Reviewing edits to a minibinder against a bacterial DUF488 domain-containing protein

The target is a DUF488 domain-containing protein from bacteria: MRKIVTIGVYGFDAESFLQRLRAAKVGLLLDIRRRRGVRGAEYAWANSLRLQAALEQAGIGYEHHLELAPTVEMLHLQHAEDDRSGVGKRSRRVLDGEYVRRYTGEILDRTDLTPVVSGSGVTALLCVERDPEACHRSLIAQRLAERHYLRIEHLLPD

The starting binder, which is the first reference: QNNYTAEELLEKMAHYAELYFRLKIQLKKAKESYEKDDIEDQMAEAKSLYDDYKIMYKAKIASQ

In silico complex, binder last:
């Protein structure tokens, strides 16, 4: 049975992030972020060149799949909802309903998911948010869970 | 591995420094919270790339 995992950035440091990927036996990480810079010195390890170097040293493949990232408009829509709800990206626990509808219809329904599911090892989907439900990675996971030959696991920080 | 020449690394640094300052100007003009947030995320990415190429540059010239 093929295994797909999801993972975020918030709540990890460089060591705990790589340790979690290693414990799950991840061989390939698919970066599905539109913006690959994370604010805060404590998260600089997750920025594109540094992350790729760390993954290479760990023997984990890296690919950036912008076609699975939310559009700029979707990002703005969610940020506006966060403002109305009094939360930020780090504290959000659920995606806005309009964001979900637009991501599903404009990205998920129109994108070939073969690159996510076609490998032989464990593949990880990377975005930023701590909770999967705050991030488009959960929408991809829900779509993939319809396939009976896949196991889906959300990796969380301690 | 660092396969770039020192000149190529300086060009990368210059590129991301310029991008960072263009975004900073855009940030001053932005009015909406979500717009400012997005520009700040782009600035973080540009600064991170600049910093990483600077580290590579320092390592390159230290080995010469």
């Amino acid at each position: 049975m093929r295994k797909i995992v999801t993972i975020g950035v918030y709540g990890f440091d460089a060591e705990s992030f790589l340790q979690r990927l290693r414990a799950a036996k991840v061989g390939l990480l698919l970066d599905i972020r539109r913006r690959r810079g994370v604010r805060g010195a404590e998260y600089a390890w997750a920025n594109s060149l540094r992350l790729q170097a760390a993954l290479e040293q760990a023997g984990i493949g890296y690919e950036h799949h912008l076609e699975l990232a939310p559009t700029v408009e979707m990002l703005h829509l969610q940020h506006a909802e966060d403002d109305r709800s009094g939360v930020g990206k780090r504290s959000r626990r659920v995606l806005d309903g309009e964001y979900v509808r637009r991501y599903t219809g404009e990205i998920l329904d129109r994108t070939d998911l073969t690159p996510v599911v076609s490998g032989s090892g464990v593949t990880a989907l990377l975005c930023v948010e701590r909770d999967p439900e705050a991030c488009h990675r959960s929408l991809i996971a829900q779509r993939l869970a319809e396939r009976h030959y896949l196991r889906i696991e959300h990796l969380l920080p301690d | 591995q660092n396969n770039y020449t020192a000149e190529e690394l300086l060009e990368k640094m210059a590129h991301y420094a310029e991008l960072y300052f263009r975004l900073k100007i855009q940030l001053k003009k932005a009015k909406e919270s979500y717009e400012k947030d997005d520009i700040e995320d782009q600035m973080a990415e540009a600064k991170s790339l600049y910093d990483d190429y600077k580290i590579m540059y320092k390592a390159k010239i230290a080995s010469q």

All structures and outcomes here are a model's predictions, and none has been checked by experiment.

The first variant has valine in place of the binder's Tyr34 and is a poorer predicted binder than the reference. Tyr34, early in the second helix, lies against the target's His76 and His79. Valine keeps His79 and reaches the target's Ala80 but loses His76, which suggests that a short, branched side chain cannot cover these histidines as a ring does.

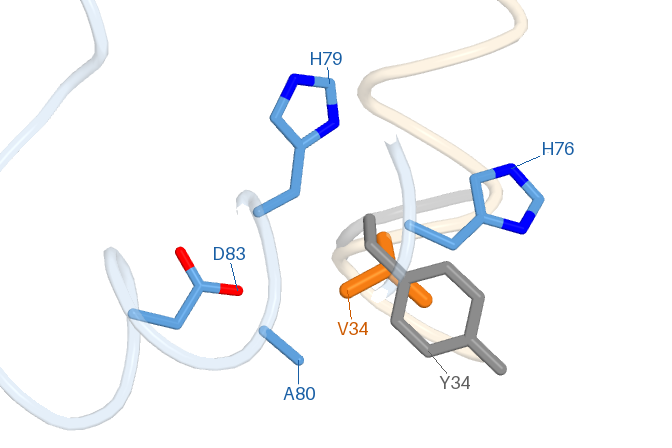
Valine in place of Tyr34 near the target's His76, His79 and Ala80, with the old side chain gray, the new one orange and target residues blue. Dashes in these pictures mark polar contacts in a single prediction; the text goes by what most predictions agree on, which may be fewer bonds.

Arginine in place of Glu40 leaves predicted binding about the same, and the reference stays. This second-helix glutamate forms a salt bridge with the target's Arg39. Arginine still rests against Arg39 but brings a like charge close, so that particular bridge appears dispensable.

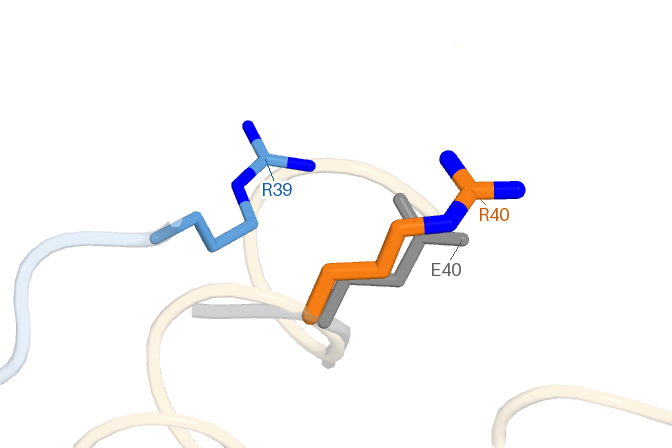
Arginine in place of Glu40, beside the target's Arg39.

With lysine in place of Glu40 and histidine in place of Glu45, the design is about as likely to bind, by the model. Lysine touches the target's Arg39 without the salt bridge. Histidine, midway along the second helix, keeps the glutamate's contacts with the target's Arg36 and Gly37, hydrogen-bonds to the Arg36 backbone and reaches Asn47. Gains and losses may cancel, or each may be small. Neither edit is kept.

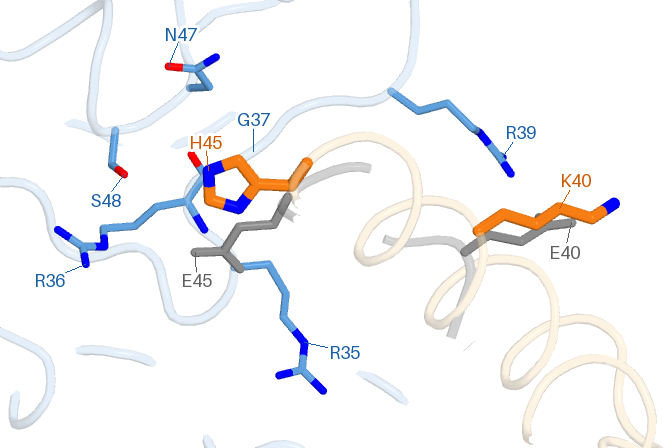
Lysine in place of Glu40 and histidine in place of Glu45, with the target's Arg36, Gly37, Arg39 and Asn47.

Threonine in place of Tyr34 gives a poorer predicted binder. It touches the target's His76 and His79, as tyrosine does, and adds Ala80, so lost partners do not explain the result. Threonine and valine are both small and branched at the beta carbon, and both probably offer less surface, and less support to the helix, than tyrosine.

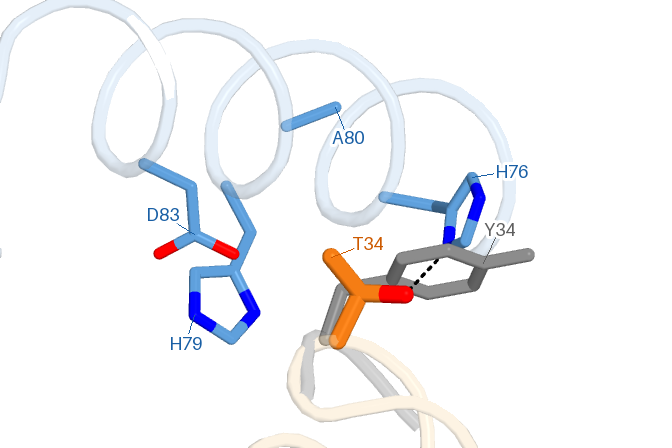
Threonine in place of Tyr34, near the target's His76, His79 and Ala80.

Lysine in place of Asp41 makes binding less likely, by the model. From the second helix, the aspartate forms salt bridges with the target's Arg39 and Lys89, whereas lysine retains only the contact with Arg35. The hydrogen bond from the binder's Ser48 to the target's Asn47 also goes. A positive charge probably sits badly among these basic target residues.

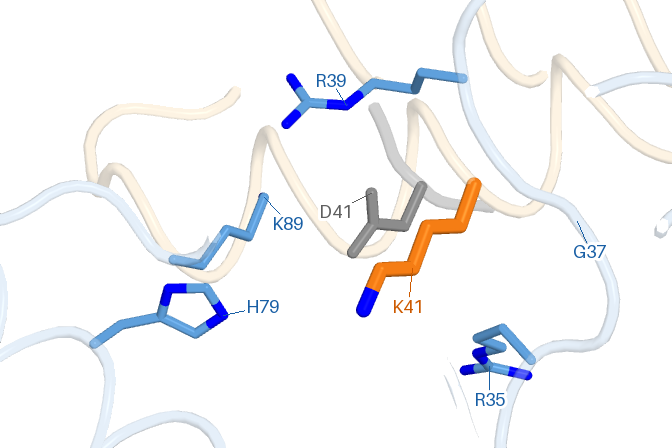
Lysine in place of Asp41, with the target's Arg35, Arg39 and Lys89.

The variant with tryptophan in place of Glu45 is a poorer predicted binder. Both side chains lie against the target's Arg36 and Gly37, so the contacts leave the loss unexplained. Histidine was tolerated here alongside another edit, which points tentatively to tryptophan's bulk or hydrophobicity more than to the missing charge.

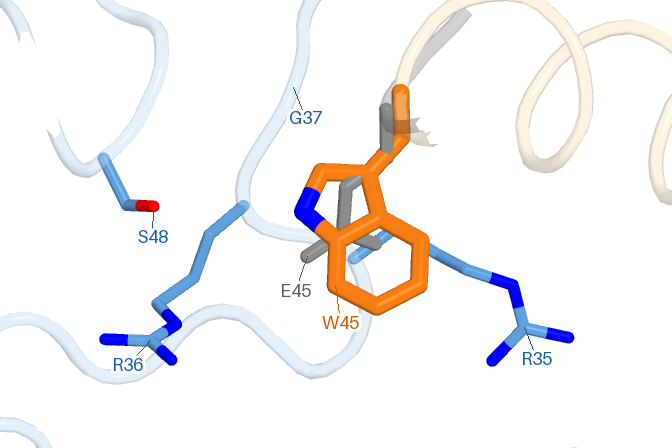
Tryptophan in place of Glu45, beside the target's Arg36 and Gly37.

Threonine in place of the binder's Ser48, together with glycine in place of Asp52, yields a poorer predicted binder. In the reference, Ser48 hydrogen-bonds to the target's Asn47, while Asp52 touches the target's Leu49 and pairs with its Arg50. The model cannot place the variant reliably, so its contacts are unknown. Glycine removes a side chain and tends to loosen a helix, but either edit could be responsible.

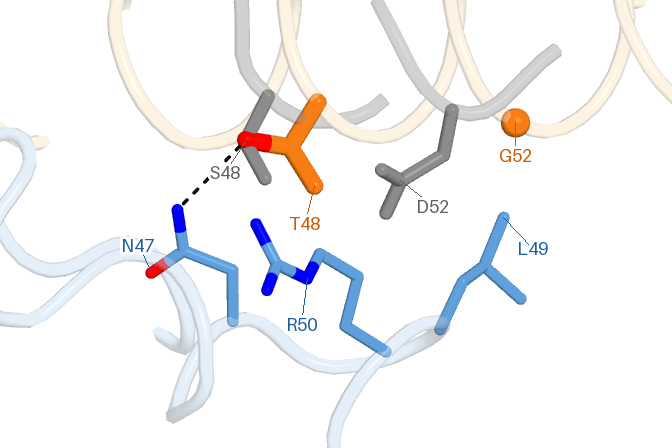
Threonine in place of Ser48 and glycine in place of Asp52, near the target's Asn47, Leu49 and Arg50.

Phenylalanine in place of Tyr34 gives a better predicted binder, which becomes the reference. The ring keeps the target's His76 and His79 and now also meets Val72 and Leu75 on the same target helix. Removing the hydroxyl plausibly lets it settle against these nonpolar residues while keeping the broad face that valine and threonine lack.

Nearby, the binder's Glu32 gains a hydrogen bond to the target's His76, and its Asp37 gains one to His79. The bridge from the binder's Asp41 to the target's Lys89 disappears, as it did in both variants at position 40, so it seems to matter little.

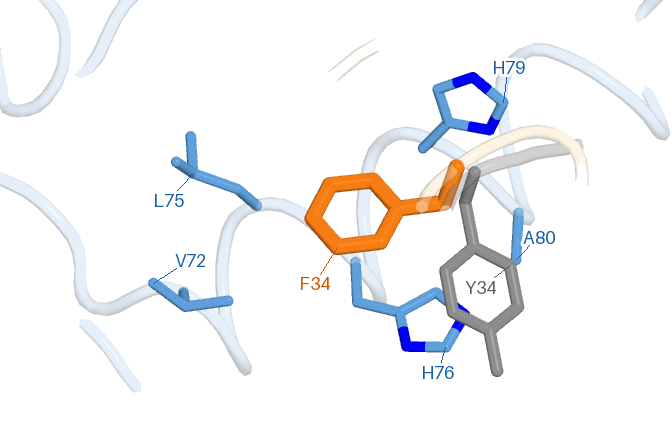
Phenylalanine in place of Tyr34, with the target's Val72, Leu75, His76 and His79.

With arginine in place of Asp37, the design is far less likely to bind, by the model. The aspartate, a turn beyond Phe34, bridges to the target's Arg39 and hydrogen-bonds to its His79. Arginine instead engages the His79 backbone and the target's Asp83. The binder also loses the bond from its Glu32 to His76 and a salt bridge from its Glu45 to the target's Arg36. The new pairing apparently cannot replace an acid that links the target's loop and helix.

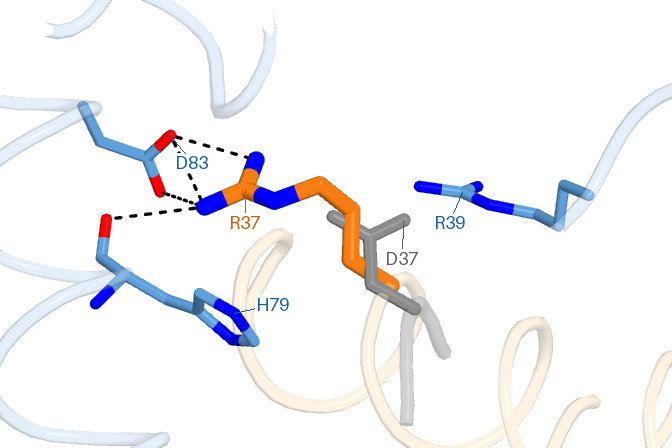
Arginine in place of Asp37, with the target's Arg39, His79 and Asp83.

Threonine in place of Ser33 and arginine in place of Asp52 together make a far poorer predicted binder. In the reference, Ser33 hydrogen-bonds to the target's Asp83, and Asp52 engages both the side chain and the backbone of the target's Arg50. No dependable bound arrangement emerges for the variant. Repulsion between the new arginine and Arg50 is plausible, though the edits are not tested apart.

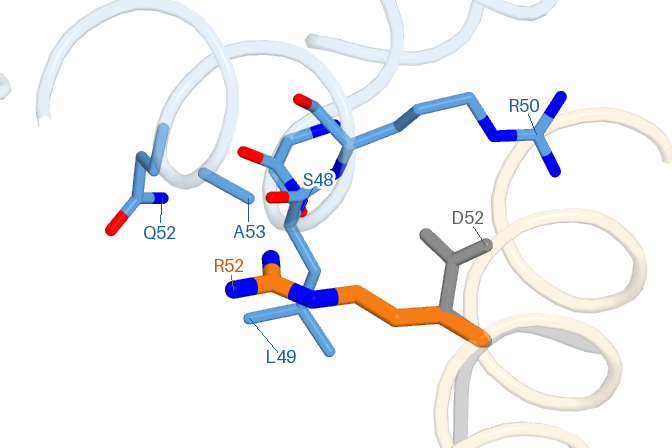
Arginine in place of Asp52, with the variant overlaid on the reference's pose near the target's Leu49, Arg50 and Ala53.

Phenylalanine in place of Asp52 leaves the design far less likely to bind, by the model. Its position on the target is again too uncertain for contacts to be read. The edit removes the acid that pairs with the target's Arg50 and sets a ring a turn from the binder's own Leu49, perhaps leaving this stretch of helix short of a polar anchor.

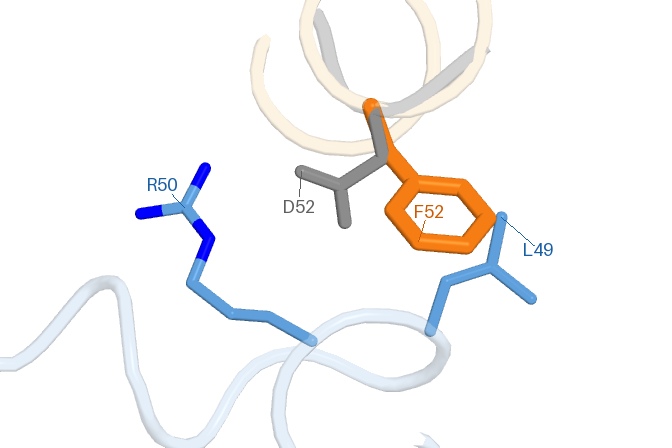
Phenylalanine in place of Asp52, with the variant overlaid on the reference's pose beside the target's Leu49 and Arg50.

Aspartate in place of the binder's Leu49, with phenylalanine in place of Asp52, produces a better predicted binder, and both edits enter the reference. The old leucine simply rested against the target's Leu49. Aspartate keeps that contact and adds hydrogen bonds to that residue's backbone and to the target's Ser48. Phe52 gives up the bonds to Arg50 and lies over the target's Leu49 and Ala53.

Only Asp49 separates this variant from the previous one, so it accounts for the recovery when Phe52 is present. It probably supplies a new polar anchor that lets the ring use the nonpolar surface alongside. Its effect without Phe52 is untested.

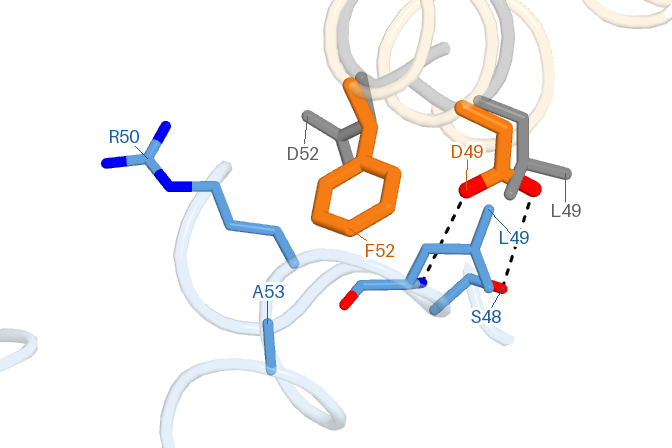
Aspartate in place of the binder's Leu49 and phenylalanine in place of Asp52, with the target's Ser48, Leu49, Arg50 and Ala53.

The variant with methionine in place of Glu32 and glutamate in place of Phe52 is a poorer predicted binder. Methionine, in the loop before the second helix, loses the hydrogen bond to the target's His76 and finds no lasting partner. Glu52 touches the target's Leu49 and Arg50, but leaves Ala53 and forms no salt bridge. Either edit could account for the decline.

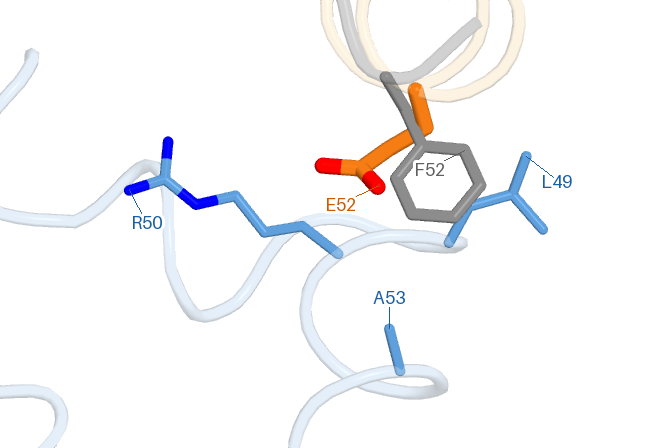
Glutamate in place of Phe52, near the target's Leu49, Arg50 and Ala53.

Leucine in place of Gln1 and threonine in place of Ala44 leave predicted binding essentially unchanged, and neither is carried forward. At the binder's N terminus, leucine reaches the target's Ala53, where glutamine had no stable contact. In the second helix, threonine sits against the target's Gly37 and Arg39 just as alanine does, so there seems to be room for a slightly larger residue.

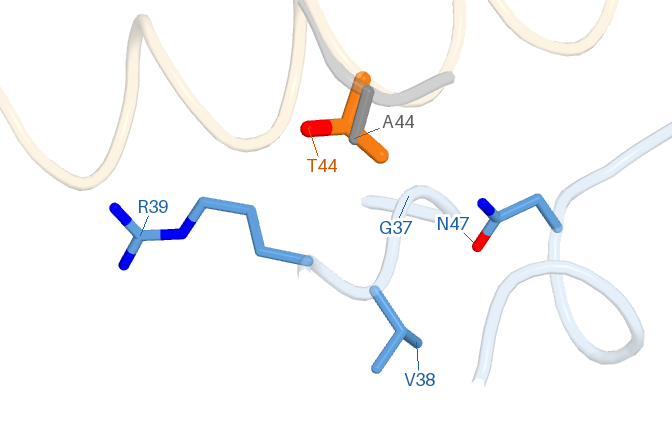
Threonine in place of Ala44, beside the target's Gly37, Val38 and Arg39.

With aspartate in place of Glu32, the design is an equally good predicted binder, or nearly so, and the reference keeps its glutamate. Either acid hydrogen-bonds to the target's His76, suggesting that this loop position can accommodate the difference in length.

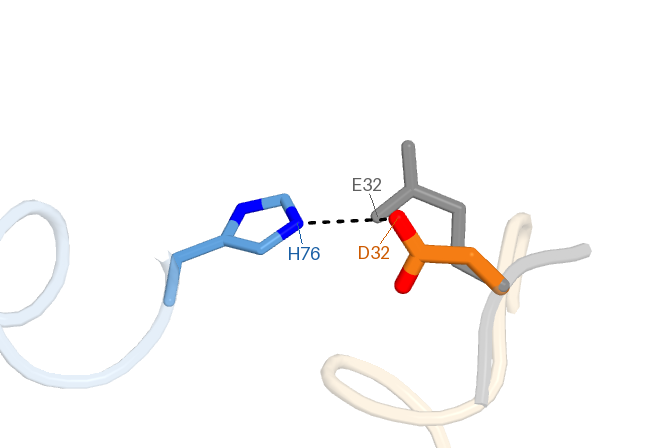
Aspartate in place of Glu32, with the target's His76.

Asparagine in place of Phe21 and valine in place of Ile61 make binding about as likely as before, by the model, and are not kept. Position 21 is in the binder's first helix and position 61 is near the end of its second. Neither has a persistent target contact before or after, which fits the lack of change.

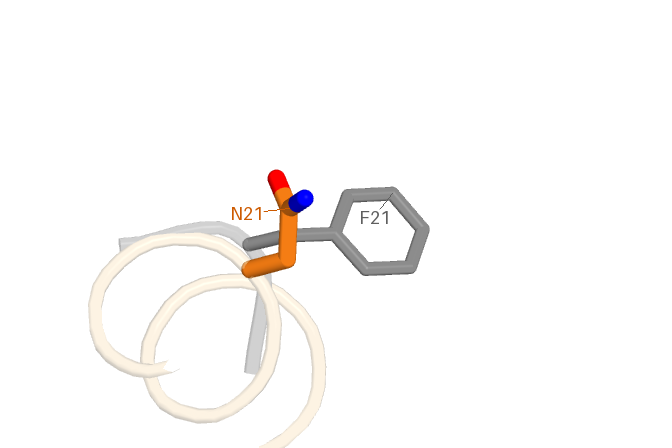
Asparagine in place of Phe21, with no target residue close enough to be drawn.

Lysine in place of Ser33, combined with glutamate in place of Gln42, gives a far poorer predicted binder. The serine's hydrogen bond to the target's Asp83 gives way to a glancing contact, despite lysine's complementary charge. Glu42 rests against the target's Arg35 as glutamine did. The binder's Glu32 and Asp49 also lose their hydrogen bonds to the target's His76 and Ser48, respectively. Losses so far apart suggest a shift of the whole helix, which cannot be assigned to either edit alone.

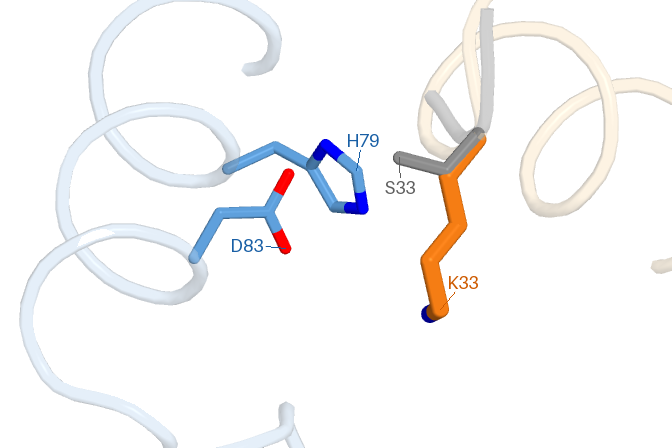
Lysine in place of Ser33, near the target's His79 and Asp83.

The best design overall carries Phe34, Asp49 and Phe52, and is a far better predicted binder than the start, with a confidently modelled interface: QNNYTAEELLEKMAHYAELYFRLKIQLKKAKESFEKDDIEDQMAEAKSDYDFYKIMYKAKIASQ

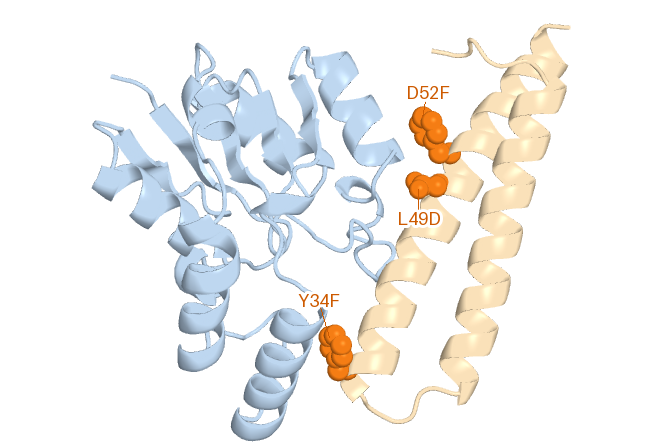
The final complex, with the target pale blue, the binder pale orange and the side chains that differ from the start as orange spheres.

The predictions favor a binder whose second helix presents an acidic middle with an aromatic ring on either side. At one end, position 34 does best with phenylalanine against the target's Val72, Leu75, His76 and His79, ahead of tyrosine and of the small, branched valine and threonine. Beside it, the favored design keeps an acid at 32 for the target's His76 and serine at 33 for its Asp83, although the evidence against other residues at these positions comes from paired edits.

In the middle, the model favors the binder's Asp37 and Asp41 facing the target's Arg39. Positive charges at those positions are best avoided, as is tryptophan at 45, while position 40 accepts either charge and 44 appears to accept alanine or threonine.

At the other end, binder positions 49 and 52 are best chosen together. The predictions favor aspartate at 49, hydrogen-bonded to the target's Ser48 and Leu49 backbone, with phenylalanine at 52 over the target's Leu49 and Ala53. Every variant with an acid at neither position is a poorer predicted binder that the model cannot place with confidence.